# Swapping side chains on a minibinder for a MerR family regulator

The target is a MerR family transcriptional regulator from Actinomycetota.

Target sequence: MTDTLSIGEVARRAGVATSTVRYYDRLGLVPVVDRDGTGRRYDDSALRRLTVIRSFQHAGFSLDEIKELLDGAGRWQHLAREKREQLSARIQELVTAQELIDAALACGCEDLEGCPAHEERSSCP

Starting binder: GFDPEEFIFDILGLSPRARRLFRRNPHLFRPFFRQNQRDLLSLRRQGFSLSEIRRKMSHDLRVSFDNFMPRFLAALDDDDDDDDDDDWLF

This is the structural model for those sequences.
């Protein structure tokens, strides 16, 4: 039989407030496995889900997207690959922005409006 | 006129009860609001319509809110634990 945890035990072990566990439960991310006279019961998968949730939030996923990753059997790789492509595109945009700024700074112009650094991508003399 | 707070709340789909809770806790909520308000007003200044702004902001606003909510709830939970119904958020 699976050992079960109270919401307070889950919260304590995950290092979060009880209301945080309820919030994720309400969103369907941390499902209750049973209910008894003391309330909601959770199993060890709740702790593993909390770890995944926090990791993927750091990667820029919404909780709806994380729910889809966790519940979407077999489809999660497609969703994750799409996000990786979005991140790669954003990284390239930031690199291009850095290159533009570097070119402008290398010119040493007193006045950006008259600086040729952003014309045709050429360096200043 | 235009109310940036209500617009953001509408994008997030927050219930009236949730909106009241945030308004009662402004020092916890204000940092989240100011960050997103700045982005909203910037898009308006660029000439985007409200429907375009809603579409452009929706994902990033949701991600920002999802990161904010656990911290907000943890700060509220420094009082007694409230095991009453929490089905009010949406």
């Amino acid at each position: 039989m699976t050992d079960t945890l109270s919401i307070g035990e889950v919260a304590r072990r995950a290092g979060v407030a009880t209301s945080t566990v309820r919030y994720y439960d309400r969103l369907g991310l941390v499902p209750v496995v049973d209910r008894d006279g003391t309330g909601r019961r959770y199993d060890d998968s709740a702790l593993r889900r909390l770890t995944v949730i926090r990791s993927f939030q750091h990667a820029g996923f919404s909780l709806d997207e994380i729910k889809e990753l966790l519940d979407g059997a077999g489809r999660w790789q497609h969703l994750a690959r799409e996000k990786r492509e979005q991140l790669s595109a954003r990284i390239q945009e930031l690199v291009t922005a850095q290159e533009l700024i570097d070119a402008a700074l290398a010119c040493g112009c007193e006045d950006l409006e008259g600086c040729p650094a952003h014309e045709e991508r050429s360096s200043c003399p | 006129g235009f109310d940036p707070e209500e617009f953001i709340f509408d994008i997030l789909g927050l219930s009236p009860r949730a909106r009241r809770l945030f308004r009662r806790n402004p020092h916890l909520f204000r940092p989240f609001f100011r960050q997103n308000q700045r982005d909203l007003l910037s898009l308006r200044r660029q000439g985007f319509s409200l429907s375009e702004i809603r579409r452009k902001m929706s994902h990033d606003l949701r991600v920002s809110f999802d990161n904010f909510m656990p911290r907000f709830l943890a700060a509220l939970d420094d009082d007694d634990d409230d095991d009453d119904d929490d089905d009010w958020l949406f």

All structures and binding effects here come from computer prediction, not from lab measurement.

## Round 1: position 55

The binder gets glutamate in place of Arg55. Versus the starting design, this variant is probably the stronger binder.

Position 55 is in the binder's fourth helix, and neither side chain holds a contact with the target. Farther along, binder Leu89 stops resting on target Tyr23. The contacts don't explain the gain, but Glu55 goes into the working design.

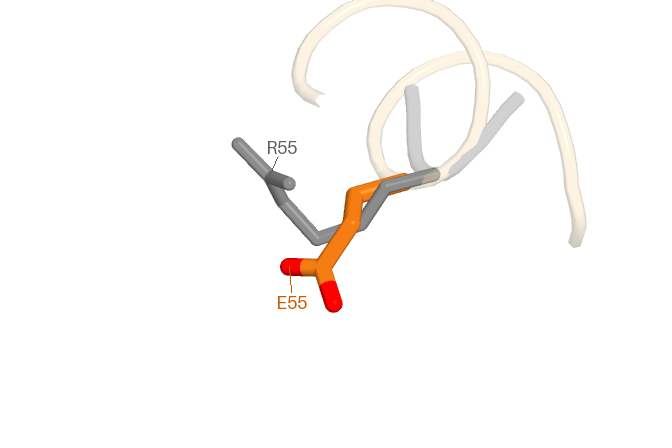
Glutamate in place of Arg55, with the old side chain gray and the new one orange; target residues, blue in these close-ups, are too distant to appear. The close-ups each come from a single predicted structure, whose polar contacts are dashed; the description keeps to bonds found in a majority of the models.

## Round 2: position 86

Putting tryptophan in place of Asp86 is predicted to reduce affinity for the target.

In the binder's tail, Asp86 only grazes target Arg26, whereas tryptophan lies against both Tyr23 and Arg26. Giving up a negative charge near arginine may cost more than the ring earns in this setting. Asp86 stays.

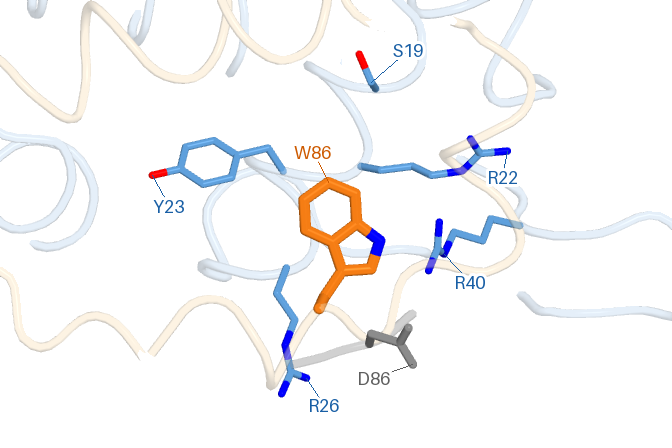
Tryptophan in place of Asp86, with target Ser19, Arg22, Tyr23, Arg26 and Arg40.

## Round 3: position 74

Think of histidine in place of Ala74 as a predicted downgrade to binding.

This fourth-helix alanine brushes target Ala17 and Ser19. Histidine settles against Ala17 alone, and its bulkier ring may fit poorly where the helix passes close to the target. The working design keeps alanine.

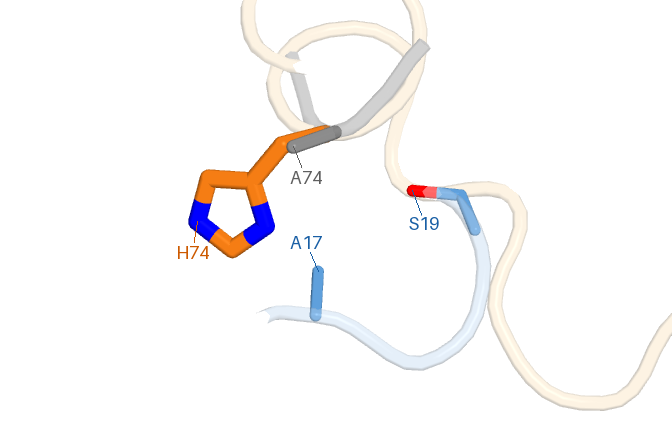
Histidine in place of Ala74, beside target Ala17 and Ser19.

## Round 4: position 63

Basically, isoleucine in place of Val63 pushes predicted binding downward.

Valine, also in the fourth helix, nestles against Gly60 and Ser62 in a target loop. Isoleucine keeps only Ser62, although binder Leu89 returns to target Tyr23. One extra carbon seems enough to spoil a close fit against the loop, so Val63 stays.

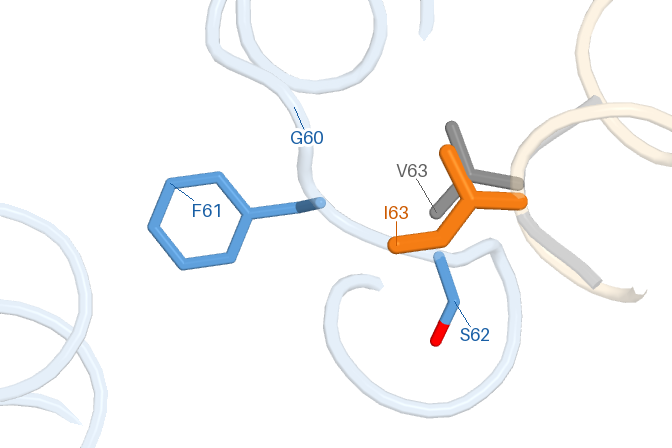
Isoleucine in place of Val63, with target Gly60, Phe61 and Ser62.

## Round 5: positions 39, 65 and 67

Carrying threonine in place of Asp39, tyrosine in place of Phe65 and glutamine in place of Asn67, the binder is predicted to bind better than the working design.

In the fourth helix, Asn67 hardly reaches target Gln57. The longer glutamine lies against it and hydrogen-bonds to its backbone. Tyr65 gives up phenylalanine's faint touch on target Tyr23, while position 39, in the third helix, has no lasting contact either way. Binder Phe90 also picks up target Leu27.

Glutamine's reach is a plausible explanation, though the swaps aren't tested separately. All three carry forward.

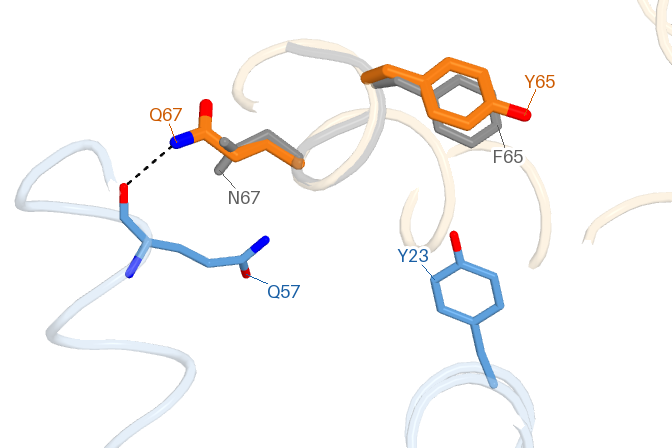
Glutamine in place of Asn67 and tyrosine in place of Phe65, with target Tyr23 and Gln57.

## Round 6: positions 59, 62 and 67

Here we have asparagine in place of His59, glutamate in place of Arg62 and serine in place of Gln67. Versus the working design, this variant is probably a far weaker binder.

The model can't place it reliably, so only the old contacts are informative. Along the fourth helix, His59 leans on and hydrogen-bonds to target Glu65, Arg62 skims target Ser62, and Gln67 holds target Gln57. Shorter side chains may fall short of those partners, and glutamate adds negative charge near an acidic stretch of the target. None of the swaps is kept.

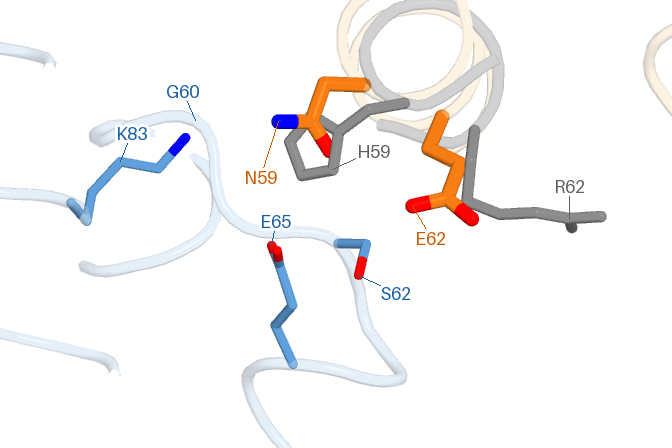
Asparagine in place of His59 and glutamate in place of Arg62, laid onto the earlier pose beside target Gly60, Ser62, Glu65 and Lys83.

## Round 7: positions 18, 23, 42 and 86

The binder takes leucine in place of Ala18, lysine in place of Arg23, alanine in place of Ser42 and tryptophan in place of Asp86. Together, the substitutions are predicted to enhance affinity.

The first three sit in the second and third helices, with no stable target contact before or after. Asp86 by now forms a salt bridge with target Arg26, and tryptophan trades that for a seat against Ser19, Arg22 and Tyr23. A broad ring can stack on both arginine and tyrosine.

Remember that tryptophan alone lowered predicted binding in round 2. Its different seat, the companion swaps or the changes from round 5 could account for the reversal. All four swaps join the working design.

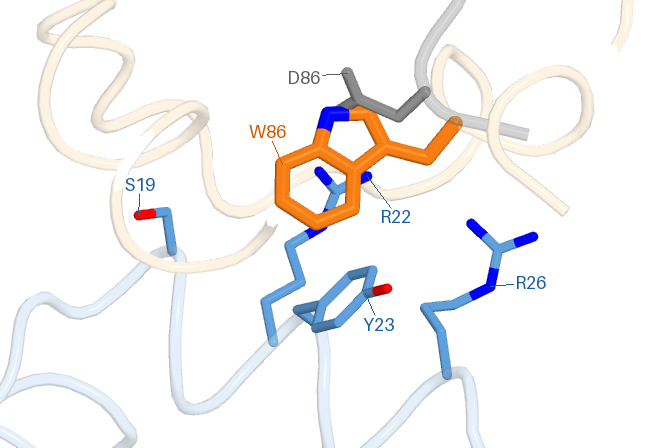
Tryptophan in place of Asp86, with target Ser19, Arg22, Tyr23 and Arg26.

## Round 8: position 82

Think of threonine in place of Asp82 as roughly neutral for predicted binding.

The tail aspartate has only a glancing contact with target Arg22, and threonine has no persistent one. That charge apparently contributes little. The working design is unchanged.

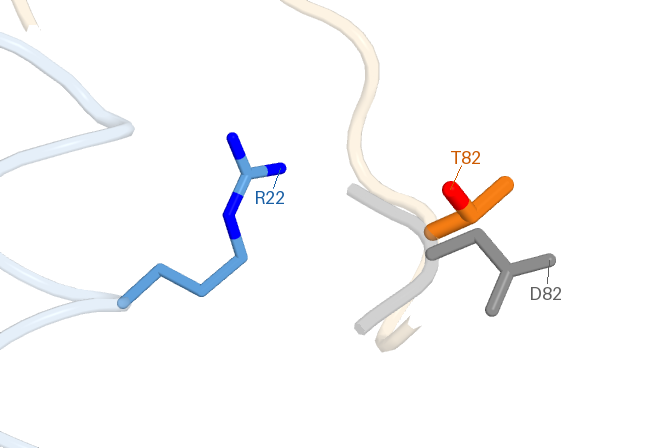
Threonine in place of Asp82, near target Arg22.

## Round 9: positions 22, 34 and 44

Basically, leucine in place of Phe22, glutamate in place of Arg34 and glutamine in place of Arg44 leave predicted binding about where it was.

These positions in the binder's second and third helices don't engage the target in either version, which may be why even a charge reversal is tolerated. The swaps aren't adopted.

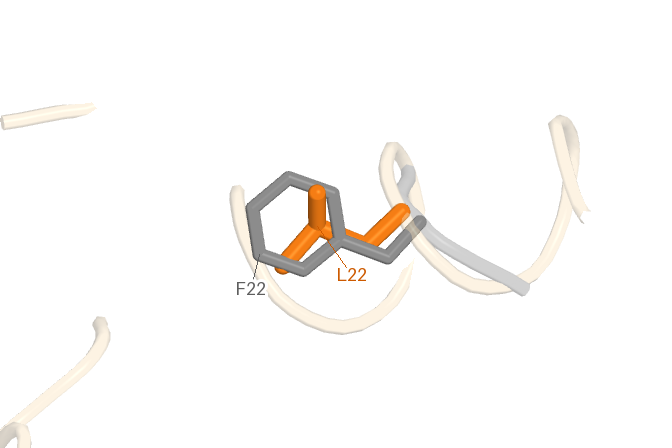
Leucine in place of Phe22, with no target residue close enough to draw.

## Round 10: position 80

Carrying glycine in place of Asp80, the binder is expected to bind about as well as the working design.

Both residues merely brush target Arg22 from the tail, so removing the side chain seems to sacrifice little. Asp80 remains.

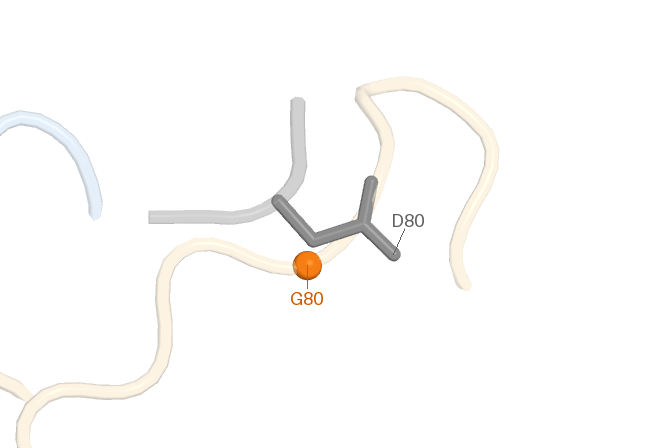
Glycine in place of Asp80, with no target residue in drawing range.

## Round 11: positions 73, 78, 80 and 90

This round puts phenylalanine in place of Leu73, histidine in place of Asp78, glutamate in place of Asp80 and histidine in place of Phe90. Versus the working design, the variant is probably a much weaker binder.

Phe90, at the tail's tip, covers target Tyr23, Arg26 and Leu27. The more polar histidine holds none of them, and binder Asp87 loses its salt bridge to target Arg26. Position 73 still meets target Tyr23, now joined by binder Leu89. Position 78 stays unengaged, and position 80 loses its light touch on target Arg22.

Losing the tail's hydrophobic anchor looks the likeliest cause, but any of the four could contribute. All are dropped.

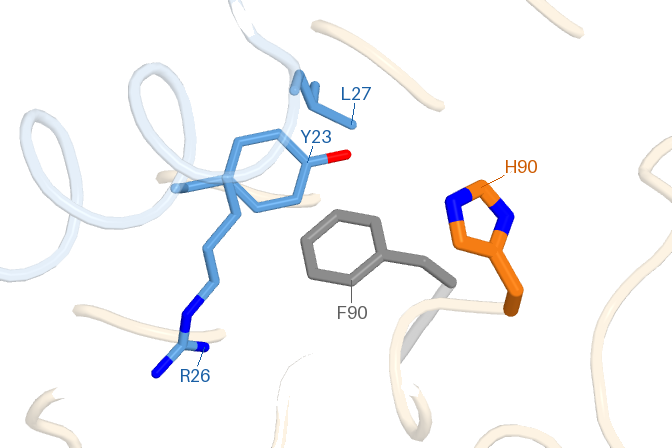
Histidine in place of Phe90, with target Tyr23, Arg26 and Leu27.

## Round 12: positions 67, 73, 82 and 87

The substitutions are asparagine in place of Gln67, lysine in place of Leu73, lysine in place of Asp82 and serine in place of Asp87. They are predicted to reduce affinity sharply.

No trustworthy binding arrangement emerges, but the old contacts suggest why. Asparagine shortens the reach to target Gln57, Lys73 puts a charge where leucine meets target Tyr23, and serine can't replace the salt bridge to target Arg26. Lys82 might also repel target Arg22. The blame can't be divided, and the working design stands.

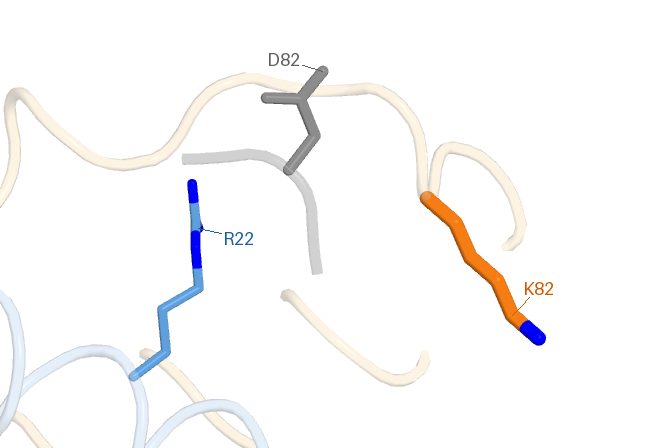
Lysine in place of Asp82, laid onto the earlier pose near target Arg22.

## Round 13: positions 1, 35, 55 and 86

Take serine in place of Gly1, lysine in place of Gln35, arginine in place of Glu55 and phenylalanine in place of Trp86. Think of the set as about neutral for predicted binding.

Phenylalanine meets the same target Ser19, Arg22 and Tyr23 as tryptophan, so a smaller ring seems adequate. The other three positions stay clear of the target. The backbone of binder Asp84 gains a hydrogen bond to target Arg22, and binder Leu89 takes over from Phe90 on target Tyr23, while Gln67 no longer lies snugly against target Gln57.

Round 1 is undone here with no net penalty, so Glu55's benefit may depend on context. Nothing carries forward.

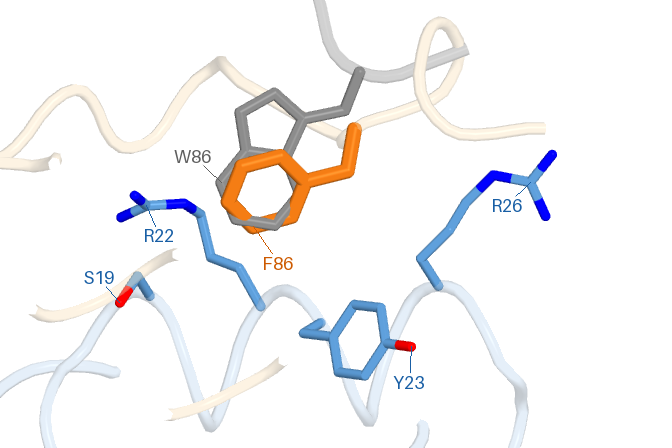
Phenylalanine in place of Trp86, with target Ser19, Arg22, Tyr23 and Arg26.

## Round 14: position 6

Basically, aspartate in place of Glu6 has no clear effect on predicted binding.

The swap preserves the charge at a first-helix position off the interface. A hydrogen bond from binder Ala74's backbone to target Ser19 disappears, apparently at little cost. Glu6 stays.

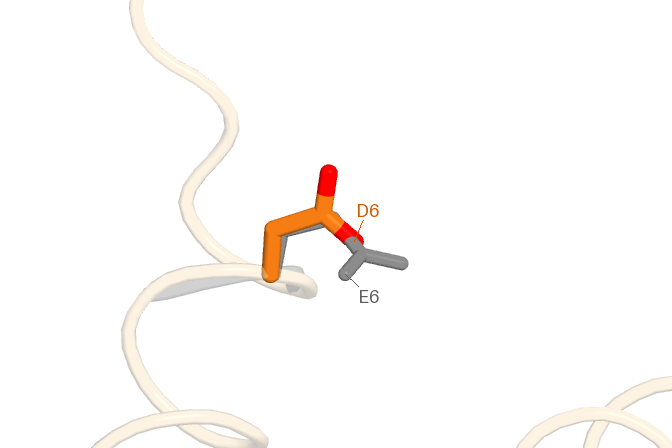
Aspartate in place of Glu6, with no target residue near enough to show.

## Round 15: positions 1, 44, 79 and 86

Carrying serine in place of Gly1, methionine in place of Arg44, alanine in place of Asp79 and phenylalanine in place of Trp86, the binder is essentially unchanged in predicted binding.

Only position 86 engages the target, and phenylalanine again keeps tryptophan's partners. The surrounding gains and losses of round 13 recur, plus a salt bridge from binder Asp85 to target Arg40. The tail seems to have several comparable ways to settle. The working design stays as it is.

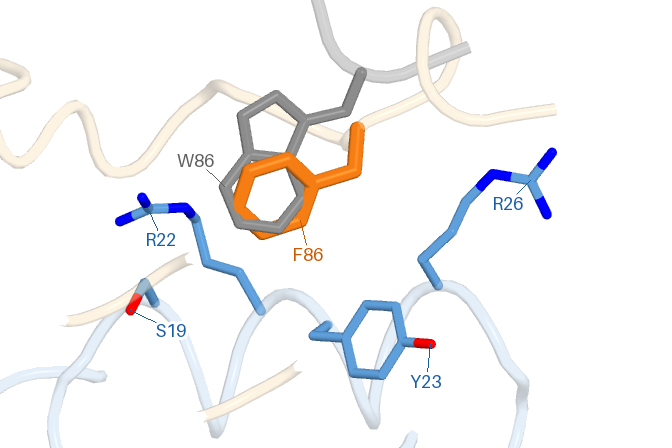
Phenylalanine in place of Trp86, among target Ser19, Arg22, Tyr23 and Arg26.

## Round 16: position 80

With phenylalanine in place of Asp80, the variant is probably about as good a binder as the working design.

The ring only skirts target Arg22, just as aspartate and glycine do. Side chain size seems to matter little this far out, and Asp80 is retained.

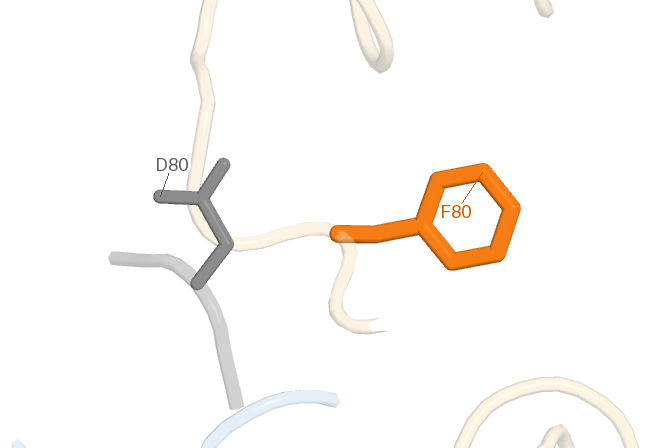
Phenylalanine in place of Asp80, with the old binder laid onto the new pose and no target residue close enough to draw.

## Round 17: positions 59, 65, 66 and 87

The binder receives phenylalanine in place of His59, leucine in place of Tyr65, asparagine in place of Asp66 and glutamate in place of Asp87. These substitutions are predicted to reduce affinity greatly.

The model finds no dependable placement. In the working design, His59 hydrogen-bonds to target Glu65 and Lys83, which phenylalanine's ring cannot do. Asp66 hydrogen-bonds to the backbone of target Leu63, a job that may suit a charged acceptor better than asparagine. Glutamate could shift Asp87's salt bridge with target Arg26, while Tyr65 has only a marginal contact with target Tyr23 to lose. No single cause is isolated, and the swaps are discarded.

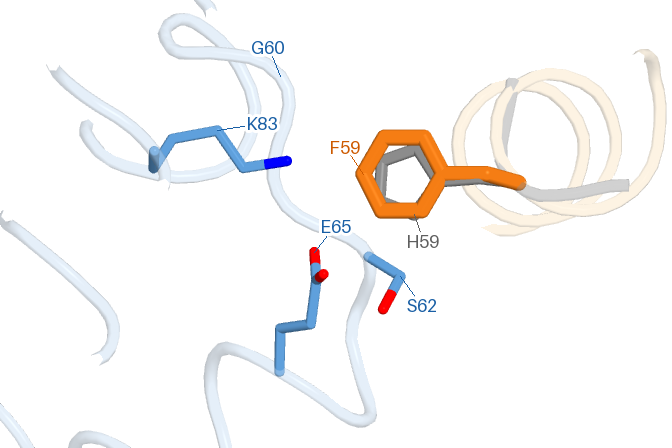
Phenylalanine in place of His59, laid onto the earlier pose beside target Gly60, Ser62, Glu65 and Lys83.

## What this target wants

The best design is the one from round 7, with a confidently modelled interface and far better predicted binding than the start. It carries Leu18, Lys23, Thr39, Ala42, Glu55, Tyr65, Gln67 and Trp86.

Final binder: GFDPEEFIFDILGLSPRLRRLFKRNPHLFRPFFRQNQRTLLALRRQGFSLSEIREKMSHDLRVSYDQFMPRFLAALDDDDDDDDDWDWLF

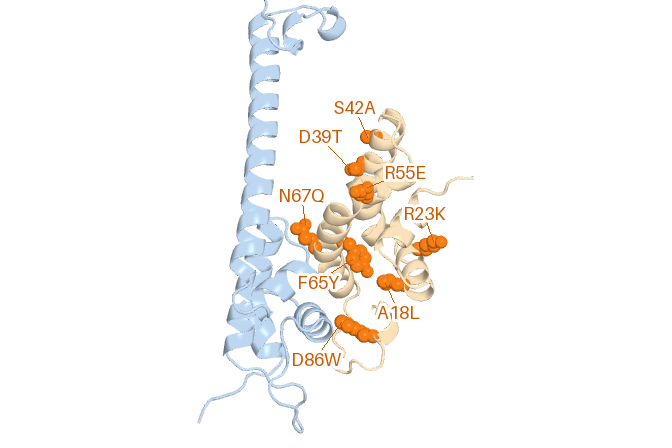
The whole final complex, with the target pale blue, the binder pale orange and side chains that differ from the start as orange spheres.

The predictions favor a fourth helix that pairs polar anchors with closely fitting nonpolar side chains. His59 hydrogen-bonds to target Glu65 and Lys83, Asp66 to target Gln57 and Leu63, and Gln67 to the backbone of Gln57. Compact Val63 fits target Gly60 and Ser62. Met69, Pro70 and Leu73 gather on target Tyr23, with Pro70 also meeting Thr20 and Tyr24, and little Ala74 sits by target Ser19.

In the tail, they favor aromatic rings with well-placed acids. Tryptophan or phenylalanine serves at position 86 in the later designs, and Phe90 covers target Tyr23, Arg26 and Leu27. Binder Asp83 and Asp87 form salt bridges with target Arg35 and Arg26, respectively. Positions 80 and 82 appear forgiving.

Going by the predictions, avoid extra bulk at binder positions 63 and 74. Be wary too of replacing His59, Asp66, Leu73, Asp87 or Phe90, or of shortening Gln67. Each of those changes appears in a large predicted loss, though always alongside other swaps.